# Mutations in a minibinder against a DUF4352 protein

The target was a DUF4352 domain-containing protein from Eubacteriales.

Target sequence: MERGERRRRLRALAALFFALLLAGCSRTKNVQAQAGEAVSTALFDFTVADPRTLDAYAGVEIPDGQKLVAMQLTVTNTSDQTYTMFSEDFQIQWGGGAEDFGPCLAAVDDTMLPYGYELAPGASRSGAMLALVPADCTALTVAYQEQNAAGRRVAAYFVEVPL

Starting binder sequence: MELRSKGLYVRAFEGWNDRWKIRIVGFDEDGKVTFVLILDFSDEEEFEKYAEIIFSYFEELLKQ

Predicted starting complex, target first:
């Protein structure tokens, strides 16, 4: 076996071993928080605040049996690199069933957070986050799932929001 | 895995509810989203296969 090929094999085995160790020690961290609390992830902090039920919102239809909730989401990039935030990464949950969750609404004006935005290190962005929930809903959860560099889930953050 | 260059963003990740996703997002010069494509898989092996194909393509593109 030539020296260069042995070195490549050793590097490949070390990388595989390290990846297997990470997978074997990996477990999902679940964090519970309340509206108004700053929630710290590995890359950013976020706060969900000021929940309110709206009777109407320009550009949004409210189906029968549902109601419209608005919240303020603030995101601060706490990492040392530019981070792209996607509003769809915040899931709205109102129960434990297979149909008891959904996305926030797409932005229809400039007061709502857009689908995607960049945050320079230390930068913050705040905007409205709207959701349609069942009309009888008295609380919801805003959930964020965090992945490692390989895209595997390592943490989940759940913000309880009374309505 | 995540790639972002020249108005294009690609990420492959584990989603909620045992779903695996590949998200491809386009941005214009003003930073506004121009398109979103989400591939959603229930089968992890299929997800990994398409993630490899898509990321190999975009990694090659970024070398230009």
């Amino acid at each position: 076996m030539e020296r260069g090929e042995r070195r490549r094999r050793l590097r490949a085995l070390a990388a595989l071993f390290f990846a297997l160790l990470l997978a074997g020690c990996s477990r999902t961290k679940n964090v519970q928080a309340q509206a108004g609390e700053a929630v710290s992830t590995a890359l950013f902090d976020f706060t969900v605040a000021d929940p309110r039920t709206l009777d109407a919102y320009a550009g949004v239809e409210i189906p029968d049996g549902q109601k419209l909730v608005a919240m303020q989401l603030t995101v601060t990039n706490t990492s040392d690199q530019t981070y792209t935030m996607f509003s769809e990464d915040f899931q709205i949950q109102w129960g434990g069933g297979a149909e008891d969750f959904g996305p926030c609404l797409a932005a229809v004006d400039d007061t709502m957070l857009p689908y995607g935005y960049e945050l320079a290190p230390g930068a913050s962005r705040s905007g409205a986050m709207l959701a349609l929930v069942p009309a009888d809903c008295t609380a919801l959860t805003v959930a964020y799932q965090e992945q490692n560099a390989a895209g595997r889930r390592v943490a989940a953050y759940f913000v309880e929001v009374p309505l | 895995m995540e790639l972002r260059s020249k108005g294009l963003y690609v990420r492959a990740f584990e989603g909620w509810n045992d779903r695996w996703k590949i998200r491809i997002v386009g941005f214009d010069e003003d930073g506004k989203v121009t398109f979103v494509l989400i591939l959603d898989f229930s089968d992890e092996e299929e997800f990994e296969k398409y993630a490899e194909i898509i990321f190999s393509y975009f990694e090659e593109l970024l070398k230009q």

All structures and changes in binding were computed from modelled interfaces, not measured.

## Glutamate 14 to isoleucine and phenylalanine 47 to tyrosine

In the binder's second strand, Glu14 formed a salt bridge with target Arg153, while its backbone hydrogen-bonded to Gln145, Gln147 and Gly151. Phe47, in the binder's helix, had no steady target contact. When both mutations were applied, predicted binding stayed about level, and the starting design remained the running best.

Ile14 kept those backbone bonds and packed against target Arg152, which may have offset losing Arg153.

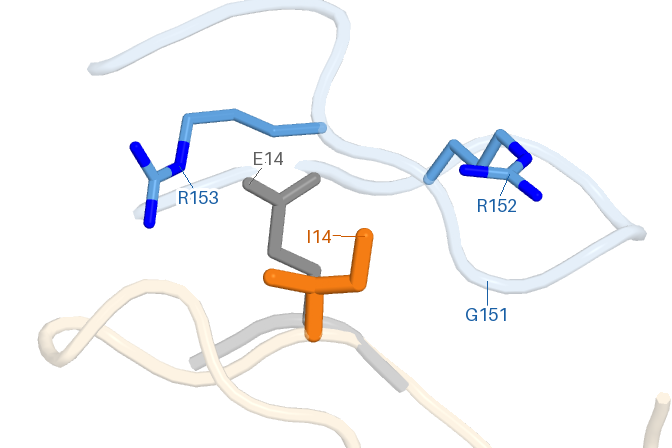
Glutamate 14 to isoleucine near target Gly151, Arg152 and Arg153, with the old side chain gray, the new one orange and target residues blue. Only one of the repeated predictions is pictured each time, with dashes for its possible hydrogen bonds; the text counts only contacts that most of the models share.

## Tyrosine 9 to asparagine and valine 36 to lysine

Binder Tyr9, in the second strand, lay against target Thr84 and Phe86, and binder Val36, in the fourth, against Tyr115. The prediction for this pair was stronger binding, and it became the running best.

Both new residues kept the same partners, while binder Arg11 gained a salt bridge with target Asp89. A smaller residue at position 9 may have given its strand neighbour room, although neither mutation was tested alone.

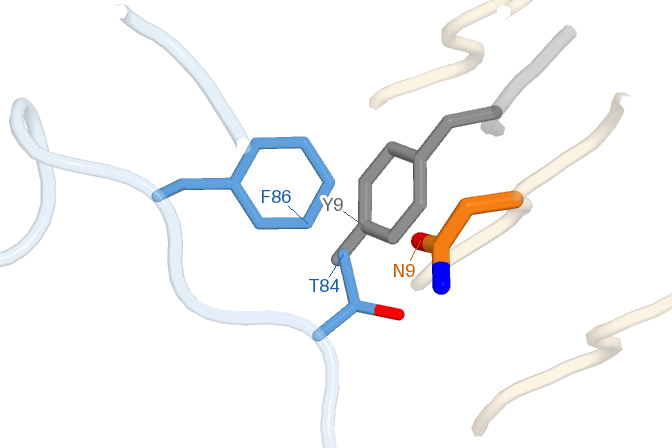
Tyrosine 9 to asparagine beside target Thr84 and Phe86.

## Arginine 4 to methionine and lysine 63 to tyrosine

Arg4, in the binder's first strand, touched target Thr82 and paired with Glu118; the binder's helical Lys63 had no steady partner. On evaluation, this variant was a looser predicted binder than the running best.

Met4 only grazed target Thr84, and binder Phe27 lost contact with target Gly116. A nonpolar side chain may have suited this polar patch poorly, though an effect of Tyr63 could not be excluded.

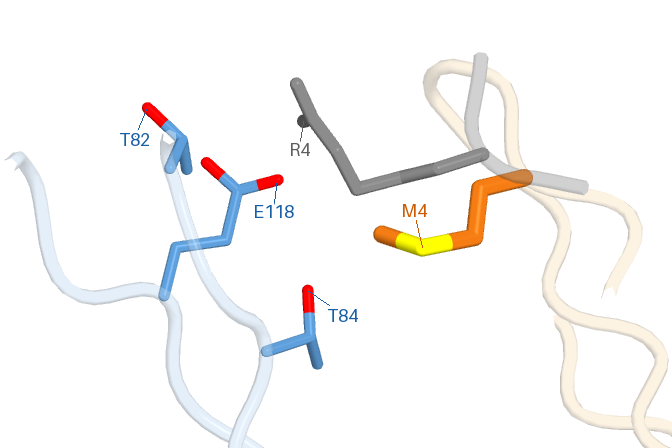
Arginine 4 to methionine near target Thr82, Thr84 and Glu118.

## Methionine 1 to proline, asparagine 9 to tyrosine and glutamate 14 to threonine

Binder Met1 shared a backbone hydrogen bond with target Ala149, Asn9 rested on target Thr84 and Phe86, and Glu14 on target Arg153. This variant was predicted to bind far worse.

Pro1 lost the backbone bond, Thr14 no longer reached Arg153, and binder Arg11 lost its bridge to target Asp89. That last change fitted the idea that Tyr9 hindered Arg11, but any of the three mutations could have contributed.

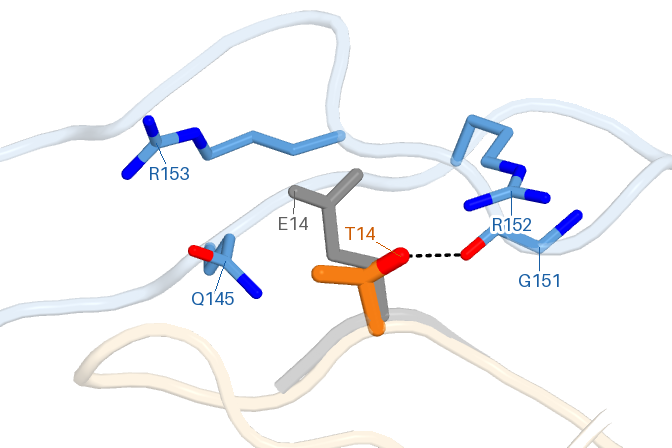
Glutamate 14 to threonine near target Gln145, Gly151, Arg152 and Arg153.

## Phenylalanine 13 to glutamine, glutamate 14 to aspartate and glutamate 60 to alanine

Binder Phe13 and Glu14 packed against target Gln147 and Arg153, respectively, while binder Glu60 made no steady contact. Relative to the running best, predicted binding deteriorated.

Gln13 added a hydrogen bond to Gln147 and Asp14 a salt bridge with target Arg152, but binder Trp20 lost its packing on that arginine. Polar contacts must compete with water, so the new ones may not have repaid the lost packing.

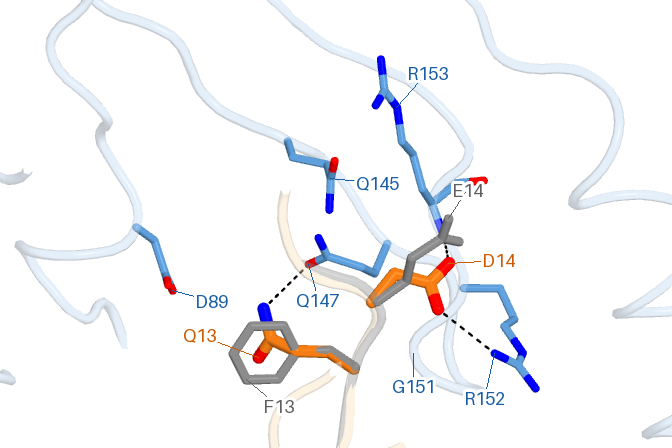
Phenylalanine 13 to glutamine and glutamate 14 to aspartate near target Gln147, Arg152 and Arg153.

## Glutamate 14 to aspartate, glutamate 52 to arginine and glutamine 64 to arginine

Of these binder residues, only Glu14 steadily engaged the target, at Gln145, Gln147, Gly151 and Arg153. With the three mutations applied, predicted binding went down.

Asp14 again paired with target Arg152, and binder Trp20 again lost contact there. The repetition suggested that the shorter acid disturbed packing around this target loop, although the added arginines could have acted indirectly.

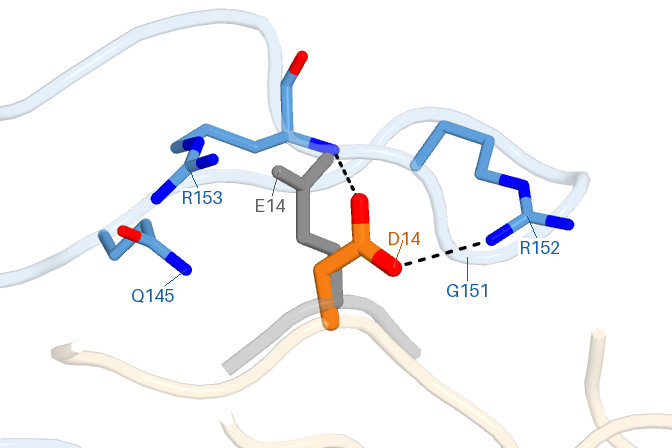
Glutamate 14 to aspartate near target Gln145, Gly151, Arg152 and Arg153.

## Arginine 11 to isoleucine, alanine 12 to aspartate and glutamate 44 to leucine

Binder Arg11 bonded to the backbone of target Thr84, lay on Phe86 and paired with Asp89. Binder Ala12 brushed target Ala150 and Gly151, and the helical Glu44 paired with target Arg152. The prediction was a large fall in binding.

The binder could not be placed confidently, so its new contacts were unknown. Aspartate, a poor strand former, may have been especially awkward so close to the target loop.

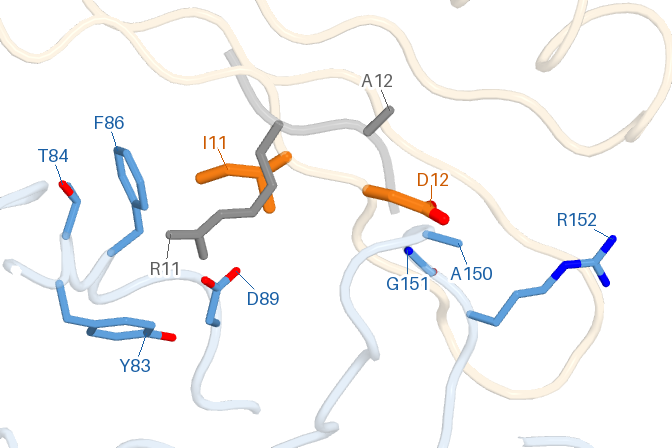
Arginine 11 to isoleucine and alanine 12 to aspartate, laid onto the earlier pose, near target Thr84, Phe86, Asp89 and Gly151.

## Arginine 4 to asparagine and arginine 11 to glutamine

These binder arginines formed salt bridges with target Glu118 and Asp89, respectively. The resulting binder was predicted to be about as tight as the running best, which was retained.

Asn4 only skimmed target Thr84 and Glu118, as Gln11 did target Phe86 and Gln147. Neither bridge seemed essential when the replacements were polar, though the contacts did not explain why so much could be lost so cheaply.

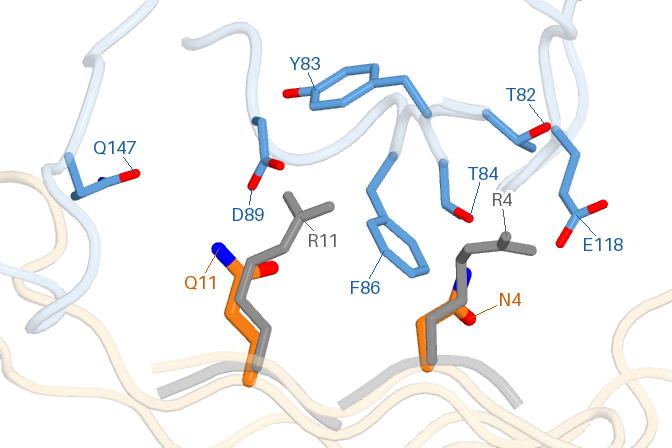
Arginine 4 to asparagine and arginine 11 to glutamine near target Thr84, Phe86, Asp89 and Glu118.

## Arginine 4 to glutamine, glycine 26 to tryptophan and valine 33 to alanine

Binder Arg4 contacted target Thr82 and Glu118, Gly26 in the third strand had no steady partner, and Val33 in a loop touched target Tyr115. This variant was predicted to bind better, and all three mutations were carried forward.

Gln4 hydrogen-bonded to target Thr84, Ala33 kept only slight contact with Tyr115, and Trp26 did not steadily engage the target. The gain could have come from the new bond or from Trp26 steadying the binder's sheet, since glycine favors strands poorly.

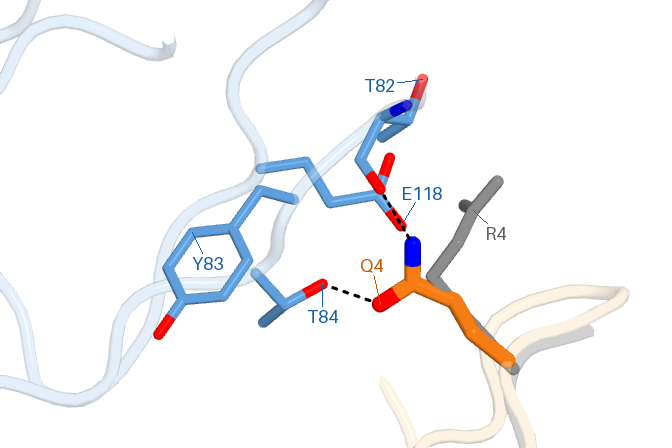
Arginine 4 to glutamine near target Thr82, Tyr83, Thr84 and Glu118.

## Phenylalanine 13 to valine, arginine 23 to phenylalanine and lysine 36 to asparagine

Arg23, in the binder's third strand, lay on target Phe86 and bridged to both Glu88 and Asp89. Binder Phe13 and Lys36 touched target Gln147 and Tyr115, respectively. Against the running best, predicted binding deteriorated sharply.

No reliable bound arrangement emerged. Removing the positive charge opposite two target acids was a plausible cause, but was not isolated.

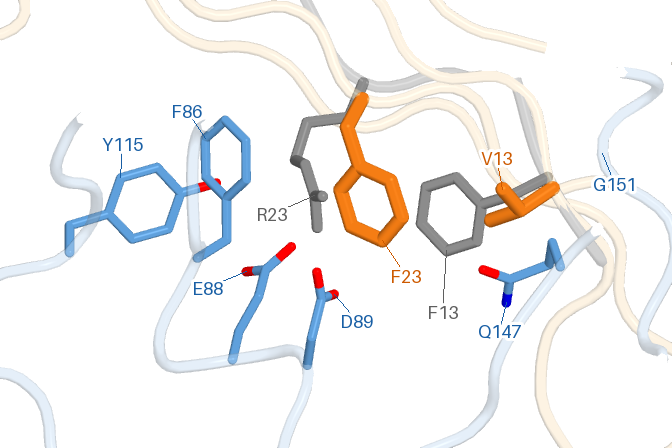
Arginine 23 to phenylalanine and phenylalanine 13 to valine, laid onto the earlier pose, near target Phe86, Glu88, Asp89 and Gln147.

## Glutamate 44 to alanine and phenylalanine 47 to tryptophan

In the binder's helix, Glu44 formed a salt bridge with target Arg152, which Phe47 scarcely reached. When both were mutated, predicted binding went up, giving a new running best.

Ala44 gave up the bridge, while Trp47 packed against target Gly151. Glycine leaves its backbone accessible to a broad ring, which may explain the gain, and binder Glu48 still supplied a partner for Arg152.

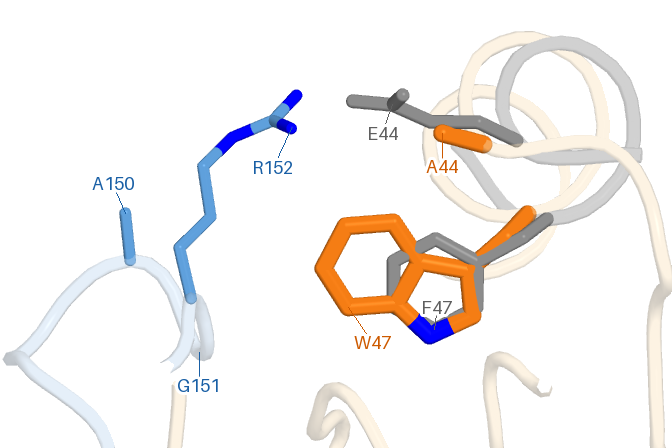
Glutamate 44 to alanine and phenylalanine 47 to tryptophan near target Ala150, Gly151 and Arg152.

## Arginine 23 to valine and valine 25 to leucine

Both binder residues rested on target Phe86; Arg23 also paired with target Glu88 and Asp89, and Val25 touched target Tyr115. Here the prediction was much weaker binding.

Leu25 kept its partners, whereas Val23 lost Phe86 and both salt bridges. A new bridge from binder Lys36 to Glu88 apparently did not compensate, which pointed again to a need for arginine's length and charge at position 23.

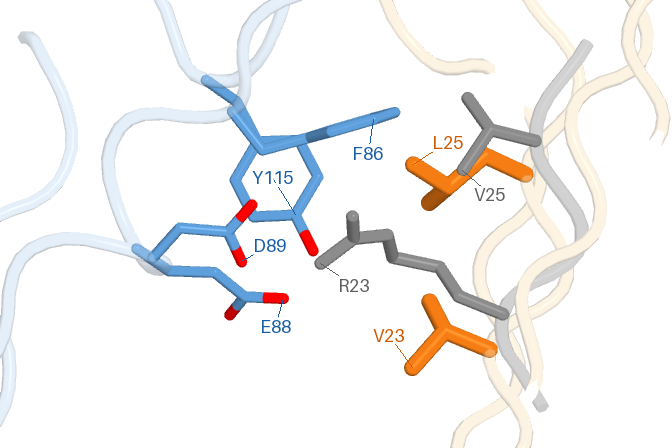
Arginine 23 to valine and valine 25 to leucine near target Phe86, Glu88, Asp89 and Tyr115.

## Asparagine 9 to glutamate, glutamate 14 to methionine and glutamate 48 to methionine

Binder Asn9 touched target Phe86, Glu14 lay against target Arg152 and Arg153, and binder Glu48 paired with Arg152. The variant was evaluated as a far looser predicted binder than the running best.

Glu9 hydrogen-bonded to target Tyr115 but sat near the like-charged Asp89, and neither methionine engaged the target arginines. Charge matching probably suffered twice, with an acid added at the acidic patch and acids removed from the basic one.

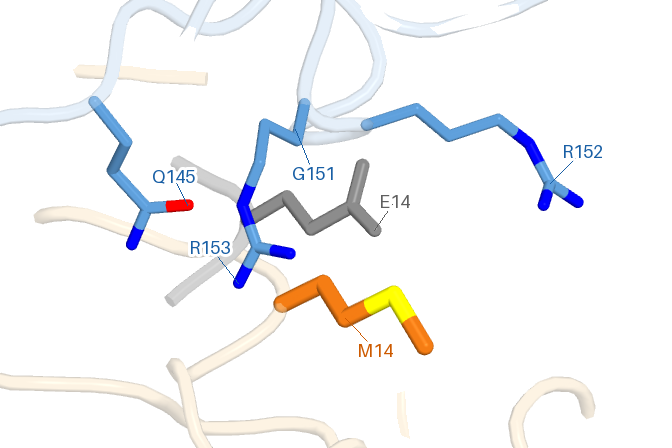
Glutamate 14 to methionine near target Gln145, Gly151, Arg152 and Arg153.

## Tryptophan 16 to glycine and tryptophan 20 to tyrosine

Trp16, ending the binder's second strand, covered target Gln91, Ala143, Tyr144, Gln145, Ala156 and Phe158. Binder Trp20 lay against target Arg152. This variant was predicted to bind worse.

Tyr20 preserved its contact, but Gly16 merely grazed Gln145, and binder Glu14 and Gly15 lost their backbone bonds to that residue. The large ring had probably both covered the target's sheet and held the binder strand in place.

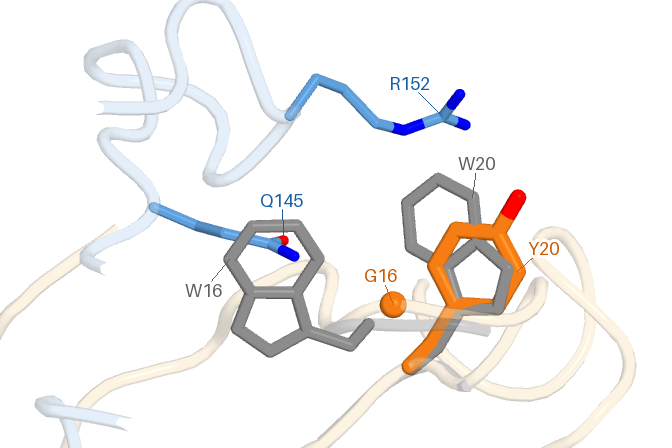
Tryptophan 16 to glycine and tryptophan 20 to tyrosine near target Gln145 and Arg152, with the old binder laid onto the new pose.

## Phenylalanine 13 to serine and glutamate 14 to aspartate

Binder Phe13 packed against target Gln147, and Glu14 against target Arg152 and Arg153. Relative to the running best, predicted binding deteriorated greatly.

Ser13 and Asp14 retained these partners, so the contacts did not explain the drop. Both residues favor strands less than those they replaced, and may have destabilized this stretch.

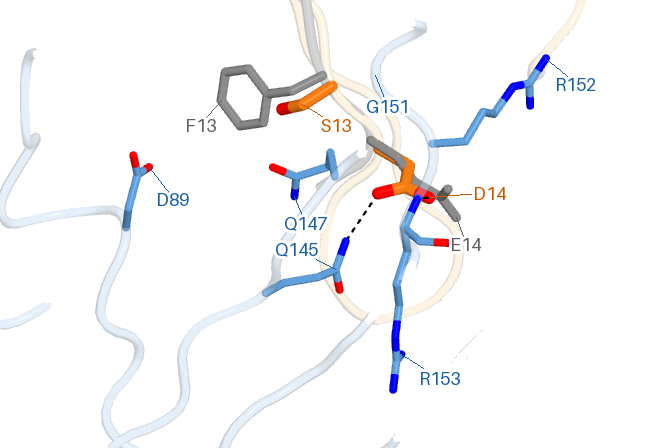
Phenylalanine 13 to serine and glutamate 14 to aspartate near target Gln145, Gln147, Arg152 and Arg153.

## Alanine 12 to threonine and phenylalanine 27 to tryptophan

Binder Ala12 lightly touched target Gly151, and Phe27, in the third strand, sat on target Thr84, Phe86 and Gly116. With both side chains enlarged, predicted binding fell steeply.

Trp27 kept its partners, Thr12 brushed target Ala150 and Gly151, and binder Gly31 gained backbone bonds to target Tyr115 and Gly116. However, binder Met1 lost its packing on Ala150, and Arg11 lost Thr84 and Phe86, suggesting that the added bulk shifted the binder.

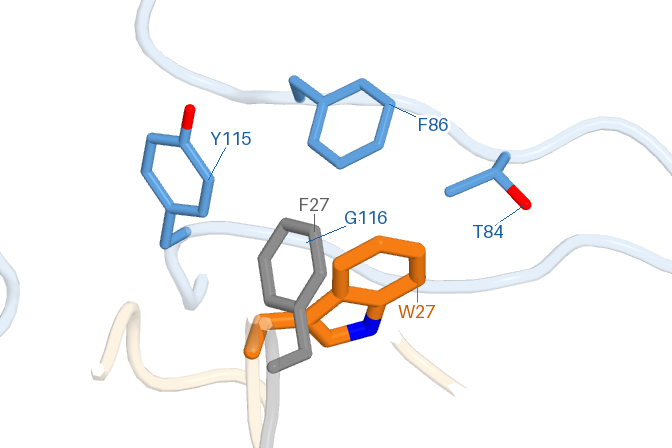
Phenylalanine 27 to tryptophan near target Thr84, Phe86, Tyr115 and Gly116, with the old binder laid onto the new pose.

## Arginine 11 to tyrosine and glutamate 14 to aspartate

Binder Arg11 engaged target Thr84, Phe86 and Asp89, while Glu14 lay along the target loop from Gly151 to Arg153. The prediction for this pair was far weaker binding.

The modelled complex was too uncertain to read contacts from. A rigid ring may have fitted poorly at position 11, but Asp14 had also appeared in other weakened variants.

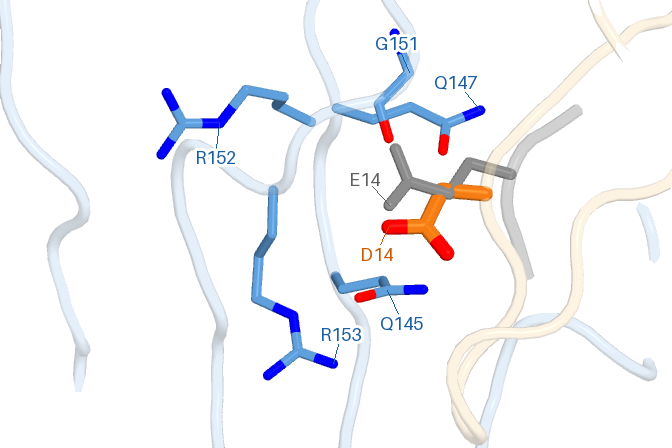
Glutamate 14 to aspartate near target Gln145, Gln147, Gly151, Arg152 and Arg153.

## Arginine 11 to histidine, phenylalanine 13 to methionine and tryptophan 16 to arginine

Along the binder's second strand, Arg11 met target Thr84, Phe86 and Asp89, Phe13 met target Gln147, and Trp16 covered the patch around target Phe158. The result was a much looser predicted binder than the running best.

It had no dependable placement on the target. Putting a charge on the partly nonpolar Trp16 site, while altering two other contacts, probably undermined the whole strand.

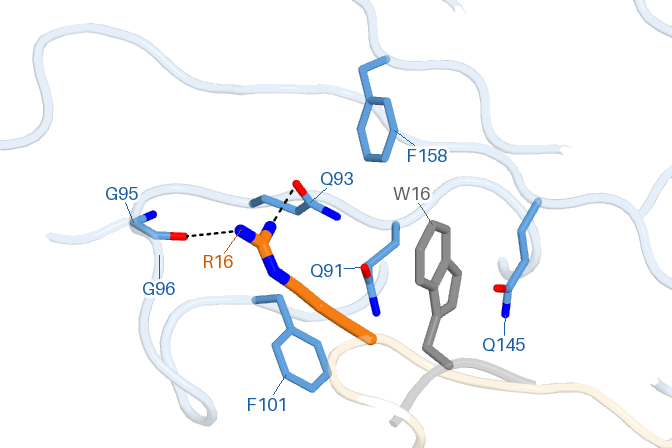
Tryptophan 16 to arginine near target Gln91, Gln93, Phe101, Gln145 and Phe158.

## The final design and what the predictions favored

The best design overall came from glutamate 44 to alanine and phenylalanine 47 to tryptophan. It also carried tyrosine 9 to asparagine, valine 36 to lysine, arginine 4 to glutamine, glycine 26 to tryptophan and valine 33 to alanine. Its interface was modelled confidently, and its predicted binding was far better than that of the starting design.

Final binder sequence: MELQSKGLNVRAFEGWNDRWKIRIVWFDEDGKATFKLILDFSDAEEWEKYAEIIFSYFEELLKQ

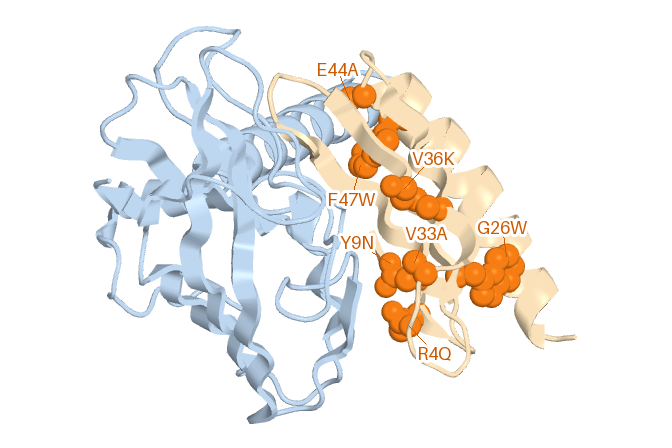
The final complex, with the target pale blue, the binder pale orange and side chains that differ from the start as orange spheres.

The predictions favored a binder whose second strand hydrogen-bonded through its backbone to target Gln145, Gln147 and Gly151, with a large aromatic, Trp16, covering the adjacent sheet. Phenylalanine at binder position 13 and glutamate at 14 suited this strand, although isoleucine at 14 was tolerated in one variant.

Around target Phe86, they favored a small, neutral residue at binder position 9, nonpolar packing from Val25 and Phe27, and Arg23 facing target Glu88 and Asp89. Binder position 11 accepted arginine or glutamine, and position 4 a polar side chain, with Gln4 finally bonding to target Thr84 and Glu118. Binder Ala33 and Lys36 lay against target Tyr115. At the target's Gly151 and Arg152, the preferred arrangement combined the binder's aromatic Trp47 and Trp20 with its acidic Glu48.

The predictions disfavored nonpolar replacements for binder Arg23, loss of Trp16, aspartate at 14, an acid near target Asp89, and extra bulk at binder positions 12 and 27. Because every variant combined mutations, each of these preferences remained an inference.